# How an antibody Fv meets a UvrC-family regulator

The starting design is an antibody Fv that lays its long CDR-H3 loop across a small patch of strands and loops on its target, a UvrC-family transcriptional regulator from Enterococcus faecalis. All structures and outcomes here are computed predictions, with no experimental check behind them.

The target, possibly one domain of the full protein: MVARKKYDHFGIEIGRWNRDNVVNKIECDCGQLANKVRGKHEFFECADCGRCYHKERGEYVIKKTI

The starting design: VH: QVQLQESGPGLVKPSETLSLTCTVSGGSVNDPYLHWGWIRQPPGKGLEWIGSIDHSGSTNYNPSLKSRVTISVDTSKNQFSLKMNSMTAADTAVYYCARIAFTLYEDDDIYVSAYNEYWGQGTLVTVSS VL: QSALTQPPSVSGAPGQRVAISCTGSSANIADGNNVHWYQQLPRTAPKLLIYGADIRASGVPDRFSGSQSGTSASLVITGLQPEDEADYFCQSVDISVLALVFGTGTKVTVL

Folding the sequences together gives this model.
Amino acid sequence: MVARKKYDHFGIEIGRWNRDNVVNKIECDCGQLANKVRGKHEFFECADCGRCYHKERGEYVIKKTI
Amino acid sequence: QVQLQESGPGLVKPSETLSLTCTVSGGSVNDPYLHWGWIRQPPGKGLEWIGSIDHSGSTNYNPSLKSRVTISVDTSKNQFSLKMNSMTAADTAVYYCARIAFTLYEDDDIYVSAYNEYWGQGTLVTVSS
Amino acid sequence: QSALTQPPSVSGAPGQRVAISCTGSSANIADGNNVHWYQQLPRTAPKLLIYGADIRASGVPDRFSGSQSGTSASLVITGLQPEDEADYFCQSVDISVLALVFGTGTKVTVL
Repeated sequence: MVARKKYDHFGIEIGRWNRDNVVNKIECDCGQLANKVRGKHEFFECADCGRCYHKERGEYVIKKTI
Repeated sequence: QVQLQESGPGLVKPSETLSLTCTVSGGSVNDPYLHWGWIRQPPGKGLEWIGSIDHSGSTNYNPSLKSRVTISVDTSKNQFSLKMNSMTAADTAVYYCARIAFTLYEDDDIYVSAYNEYWGQGTLVTVSS
Repeated sequence: QSALTQPPSVSGAPGQRVAISCTGSSANIADGNNVHWYQQLPRTAPKLLIYGADIRASGVPDRFSGSQSGTSASLVITGLQPEDEADYFCQSVDISVLALVFGTGTKVTVL
């Protein structure tokens, strides 16, 4: 099981040494990045494939929207 | 890598039906996360959204055009299409197809976002006798 | 459907800053209803510039920035270049009918 990669605002991967950095981007299932959007808490959109994610209980859960 | 290309007649007579097709390459109209849309722009004027369709055939239309617009999808050809009835000179415009990232999500609060990520080059449709 | 309101034109010299406003109503600009921006160079199709109010699309220089507050949004171009001369459109969703609504458009002129 491979954890989803996360990145800060500068695109620096969040790992052992910077665990407290704010997540601004996450790895999308399409291989591109989903960006944190304003106006919805912990919601991420991938402009390359249209997938959305919401952070729930420490996990980034893919959301199919209408 | 995704490319969209409009095709159809450039000249339409008044009262006739416009029929345009958008061919998608480098992606699939059957993608469950994306919507596919039509936008038009009269020469020298602004942009007007016409409507959109998703992979399942579910449509949304501009209320001001809804009575004469039909959008359809053909997954076997990787295309989607626009039909607009009862064309008049006011409908002369460049018509664009586009790929739309559309989000409507609600738990405690509503979140809505829709934007035209990729556009075709556009095709001029002139309505003239 | 009400269009979002933009100034018809703005201008600046090379290197200067210009700002473009986009004004709507609570039905089309609000928290959780973000504004997007498009650049249309002369005789070309529009191109996505900013989405989600403040996220630059791929390949867009960082001299372009966006913001949103209340029922308004703003696109700012710093370090204005001759190639930035174009029409700029904002766009959001009218939540009452789930329709995409474009702004009236702003012509940016580089002096």

Binder residues are marked HC for the heavy chain or LC for the light chain, and numbering runs sequentially along each chain instead of following an antibody scheme.

In CDR-H3, HC T103, HC Y105 and HC Y111 gather around target F43, while HC Y115 and HC E117 rest against target A47. CDR-H1 covers target C49, G50 and R51. The light chain surrounds target R38 and also reaches target N35. Each mutant is made from the best design so far and compared with it.

## CDR-H3 and the neighboring loops

Does HC T103I gain or lose affinity relative to the starting design? It is predicted to lose a great deal. The threonine sits against target F43 and T65, but with isoleucine the Fv has no reliable placement on the target. The swap trades a hydroxyl for a larger, greasy group, though without a trustworthy structure the cause of the loss stays open.

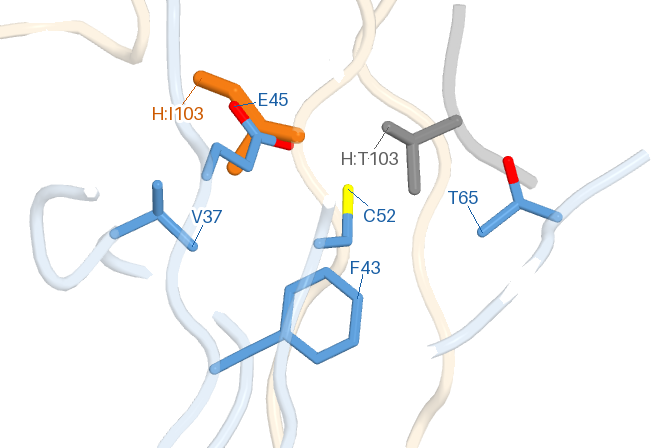
HC T103I overlaid on the earlier pose, with the old side chain in gray, the new one in orange, and target V37, F43, E45, C52 and T65 in blue. Throughout, dashed lines are the polar contacts of just the one model drawn; a bond that most other predictions lack is treated as absent in the text.

Is LC N34K a gain, a loss or neutral for binding? A large predicted loss. This CDR-L1 asparagine hydrogen-bonds to both the backbone and the side chain of target R38, and the mutant finds no convincing way to dock. Lysine probably spoils those bonds while bringing a positive charge up to the arginine.

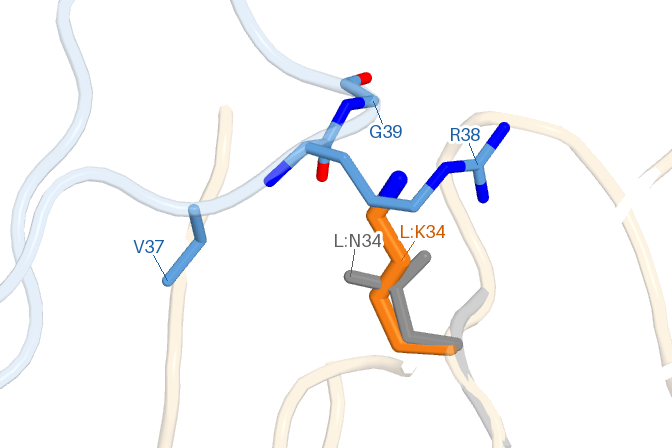
LC N34K overlaid on the earlier pose, beside target V37, R38 and G39.

Does HC Y111M reduce affinity? Yes, computed affinity falls sharply. The tyrosine lies against target V37, K40, F43 and E45 and hydrogen-bonds to that glutamate. With methionine, the binding mode becomes uncertain, which suggests that a flexible chain cannot replace the broad ring and its hydroxyl.

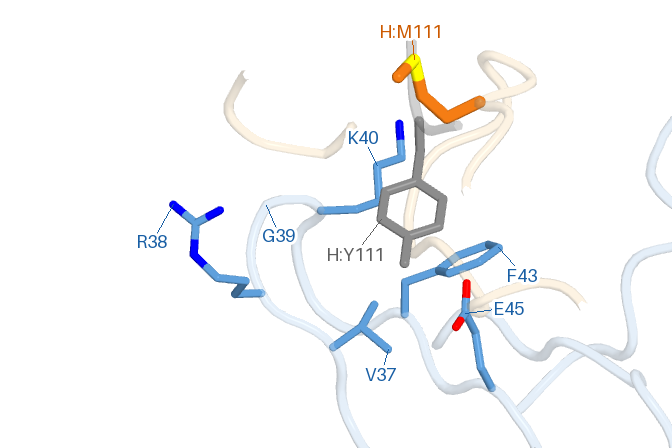
HC Y111M overlaid on the earlier pose, among target V37, K40, F43 and E45.

Is the HC F102Y mutant a tighter or a looser binder? Much looser, by prediction. The phenylalanine uses its backbone to hydrogen-bond to target T65, something tyrosine could do equally well, yet the mutant cannot be placed with confidence. The contacts do not explain why an added hydroxyl costs so much.

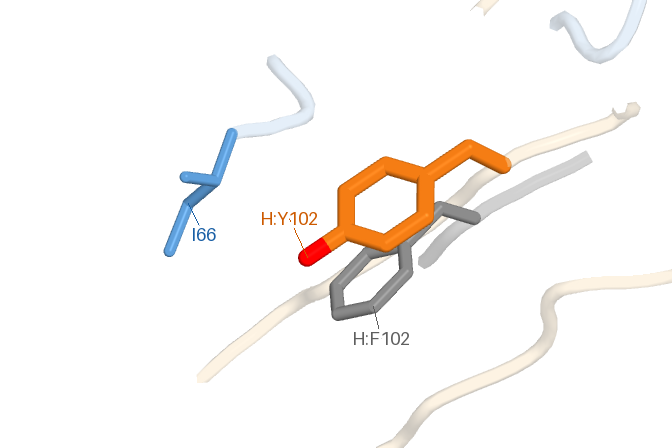
HC F102Y beside target I66.

Is binding preserved with HC P32E? No, modelled binding is greatly reduced. This CDR-H1 proline makes no lasting contact with the target, and the glutamate version yields no dependable complex. The effect may be indirect: proline restricts the backbone and could hold its neighbors in position. The added negative charge might also be unwelcome.

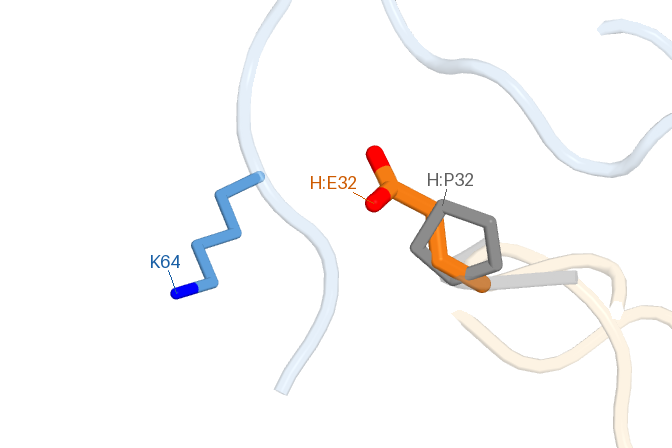
HC P32E with target K64.

## Around target A47 and D48

Does LC Y51D damage the interface? Yes, binding is expected to suffer badly. Although it belongs to the framework, this tyrosine hydrogen-bonds to target N35 and leans on target A47. The mutant has no well-defined docking, plausibly because aspartate is too short for those contacts and adds charge near an already acidic patch.

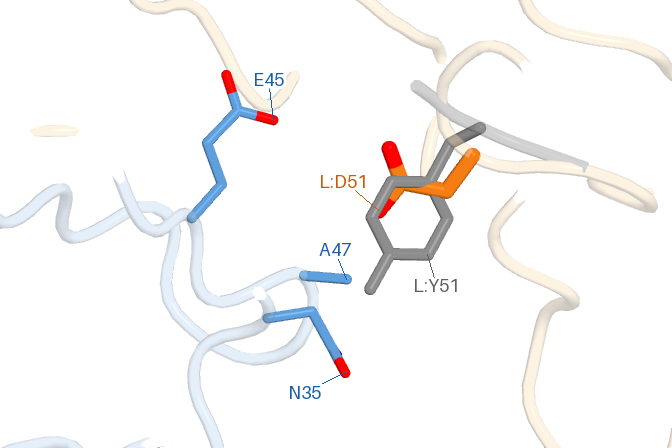
LC Y51D overlaid on the earlier pose, near target N35, E45 and A47.

Does HC E117L lose or gain affinity? It gains predicted affinity. The glutamate, at the base of CDR-H3, touches target A47 but sits close to the like charge of target D48. Leucine packs against both, so relief of repulsion is a likely reason.

Other contacts shift too. HC Y115 gains a hydrogen bond to target E45, while HC D107 loses its salt bridge to target K40 and LC G32 its backbone bond to target G39. HC E117L is carried forward as the best design so far.

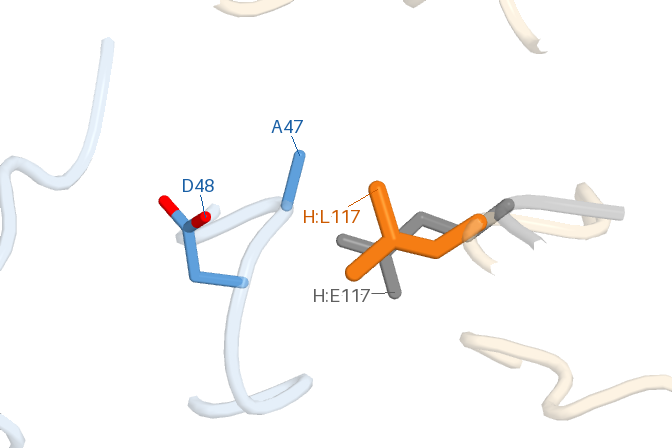
HC E117L next to target A47 and D48.

## CDR-H1 and the tip and base of CDR-H3

Does HC D107E count as a gain, a loss or neutral? Neutral, in the prediction. In the best design so far, this CDR-H3 aspartate has no consistent target contact. Glutamate keeps the charge and makes a hydrogen bond to target K40 through its own backbone, so the longer side chain seems to add little. The mutation is not kept.

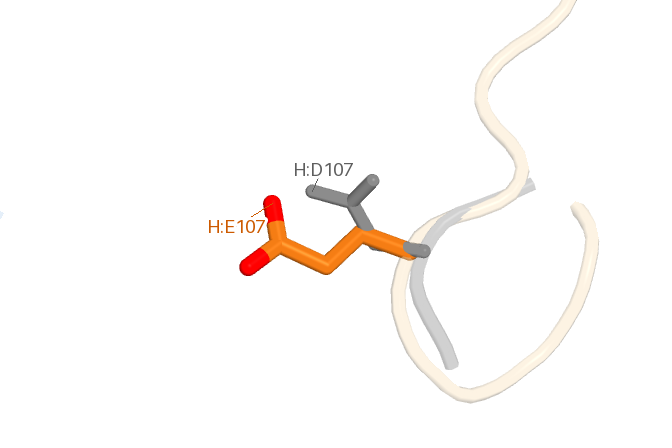
HC D107E, with no target residue close enough to be drawn.

Does HC Y33Q lower affinity for the target? Yes, predicted affinity drops. The CDR-H1 tyrosine presses against target R51 and I62, whereas glutamine only grazes target G50, R51 and T65. HC L34 also loses its contact with target C49, and HC L104 its packing against target I66. The ring probably helps seat this whole side of the interface.

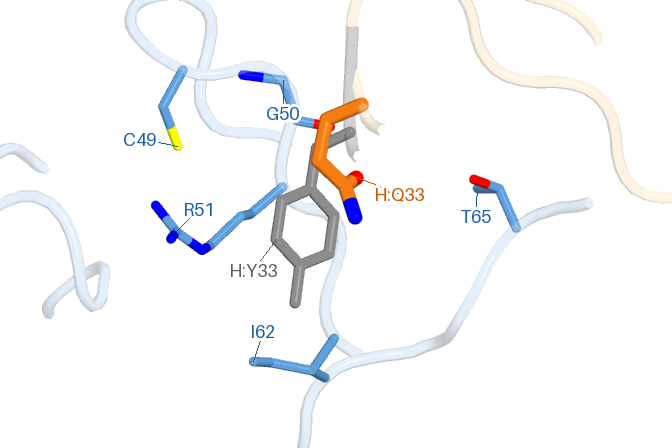
HC Y33Q with target C49, G50, R51, I62 and T65.

Does HC H35R make the binder tighter or looser? Neither, as computed affinity about matches the best design so far. Histidine and arginine both just brush target I66. The salt bridge from HC D107 to target K40 returns and HC Y111 loses touch with target G39, with no clear net benefit, so histidine stays.

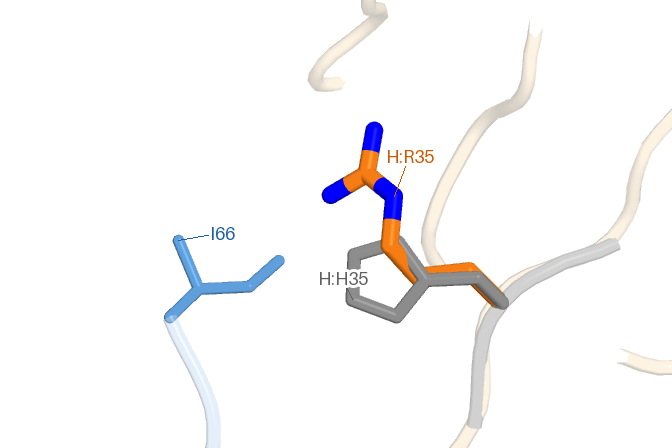
HC H35R near target I66.

Does binding hold up with HC L117Y? Yes, it is predicted to be essentially preserved. Tyrosine keeps leucine's contact with target A47 but not with target D48, and HC R99 gains a hydrogen bond to the backbone of target A47. That two quite different uncharged residues do about equally well supports the idea that removing the charge is what matters here. Leucine is retained.

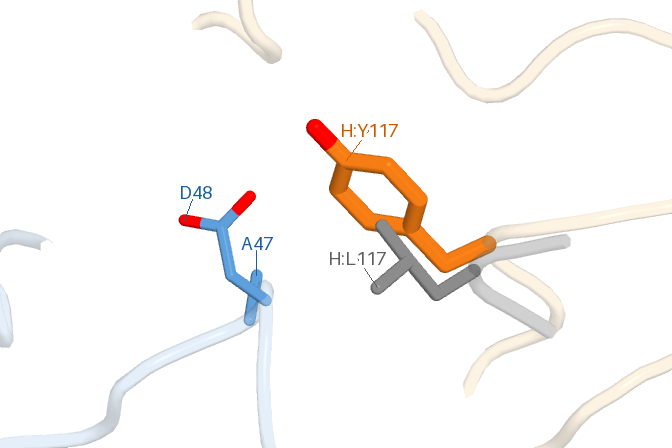
HC L117Y next to target A47 and D48.

Does HC L34Y harm the interface? Yes, modelled binding suffers. Either side chain rests on target C49, but in the mutant HC Y111 slips away from target G39 and LC N34 loses its hydrogen bond to the side chain of target R38. The bulkier ring may nudge the Fv enough to disturb distant contacts.

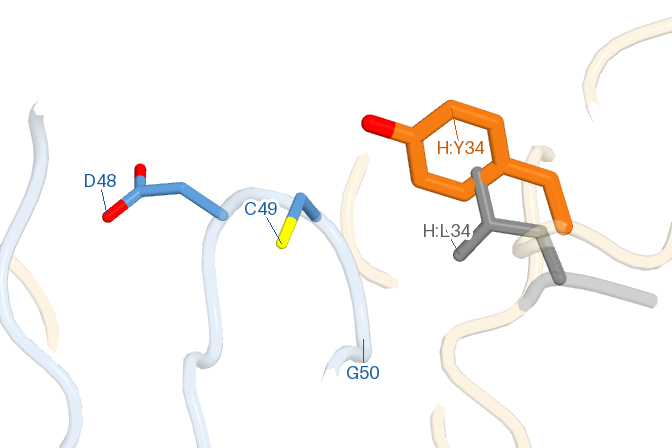
HC L34Y with target D48, C49 and G50.

## The stretch from target R38 to A47

With HC L117 in place, does HC T103I gain or lose affinity? It is predicted to gain. Here threonine contacts target F43, C52 and T65. Isoleucine keeps these and also reaches target E45, while the salt bridge between HC D107 and target K40 forms again. The best design so far becomes HC E117L + HC T103I.

The same mutation is strongly disfavored in the starting design, which differs only at HC position 117. Perhaps the extra hydrophobic bulk fits only once the loop is free of the repulsion from target D48.

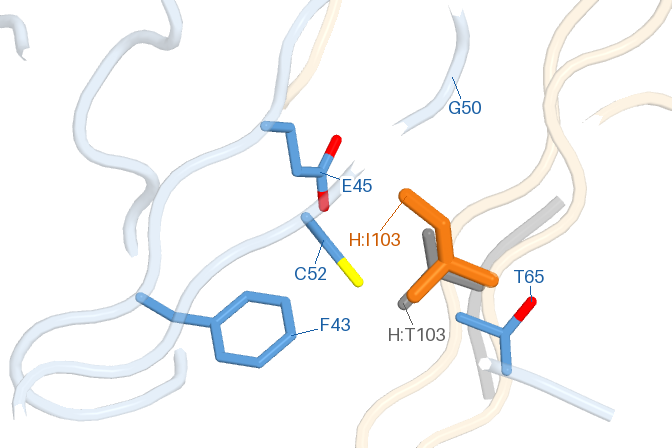
HC T103I among target F43, E45, G50, C52 and T65.

Is LC N34D best described as a gain, a loss or neutral? A large loss in computed binding. Aspartate replaces asparagine's hydrogen bonds to target R38 with a salt bridge. Meanwhile HC Y33 loses target I62, HC I103 loses target F43, and HC F102 loses its backbone bond to target T65.

An amide can both donate and accept hydrogen bonds, which neither a charged aspartate nor a charged lysine side chain can do. That may be why both replacements fare poorly.

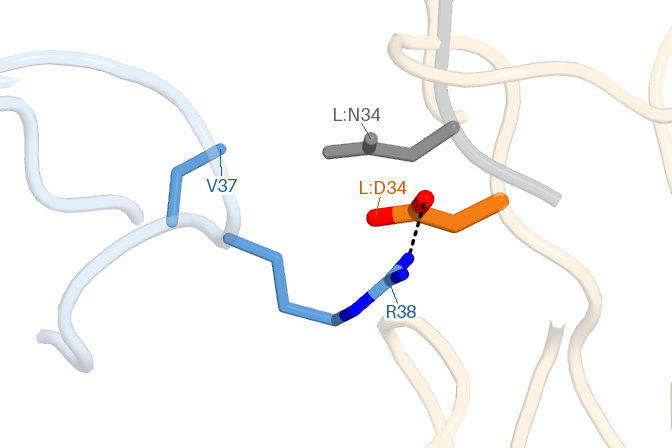
LC N34D beside target V37 and R38.

Does HC S113K reduce affinity? Yes, the predicted decrease is large. This CDR-H3 serine hydrogen-bonds to target E45, and the lysine mutant settles into no credible pose. A positive charge looks attractive beside a glutamate, but there may simply be no room for so long a side chain.

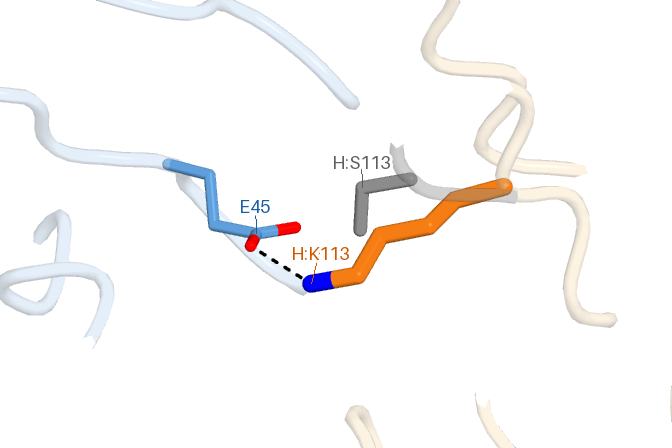
HC S113K with target E45.

Is the HC A101N mutant tighter or looser than the best design so far? Tighter, as modelled. The CDR-H3 alanine hardly reaches target G50, whereas asparagine hydrogen-bonds to the backbone of target A47. HC R99 gains a bond to that backbone too, and HC Y33 regains contact with target G50.

These gains appear to outweigh the loss of the hydrogen bonds from HC S113 and HC Y115 to target E45, and of the contact between LC I55 and target V37. The mutation is kept.

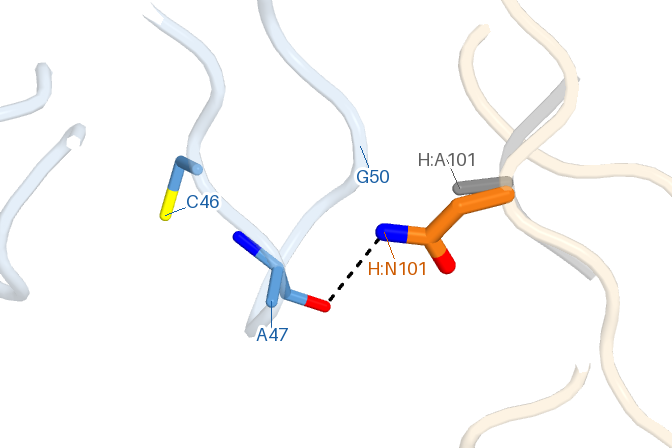
HC A101N near target C46, A47 and G50.

## The whole interface

The best design overall is HC A101N + HC T103I + HC E117L. It is predicted to bind far better than the starting design, and its interface is modelled with confidence.

Its sequence: VH: QVQLQESGPGLVKPSETLSLTCTVSGGSVNDPYLHWGWIRQPPGKGLEWIGSIDHSGSTNYNPSLKSRVTISVDTSKNQFSLKMNSMTAADTAVYYCARINFILYEDDDIYVSAYNLYWGQGTLVTVSS VL: QSALTQPPSVSGAPGQRVAISCTGSSANIADGNNVHWYQQLPRTAPKLLIYGADIRASGVPDRFSGSQSGTSASLVITGLQPEDEADYFCQSVDISVLALVFGTGTKVTVL

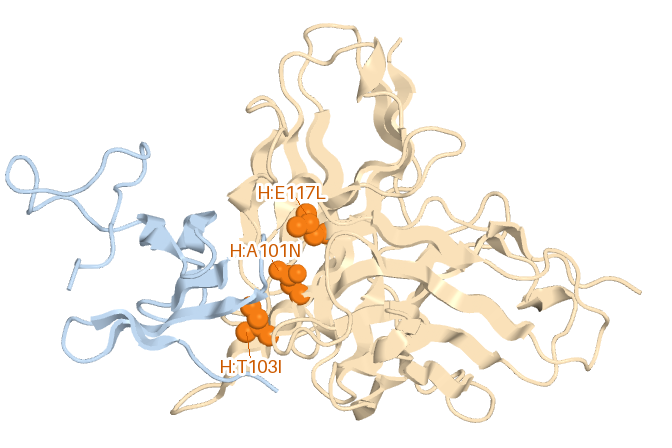
The whole complex, with the target in pale blue, the binder in pale orange, and HC N101, HC I103 and HC L117 as orange spheres.

The predictions favor a binder that covers the surface around target F43 with aromatic and hydrophobic side chains. Tyrosine suits HC 111, where it also bonds to target E45, and isoleucine suits HC 103, though it helps only after HC E117 has been replaced. Around target A47 and D48, they favor an uncharged residue at HC 117, either leucine or tyrosine, and an asparagine at HC 101 that can bond to the target backbone.

On the flanks, the preferred residues are tyrosine at HC 33 against target R51, leucine at HC 34 against target C49, tyrosine at LC 51 by target N35, and a neutral asparagine at LC 34 to hold target R38. HC 35 and HC 107 tolerate the replacements tried.

The predictions argue against a negative charge beside target D48, either charge at LC 34, and the bulkier replacements tried at HC 34, HC 102 and HC 113. They also favor keeping HC P32, even though it has no steady contact with the target.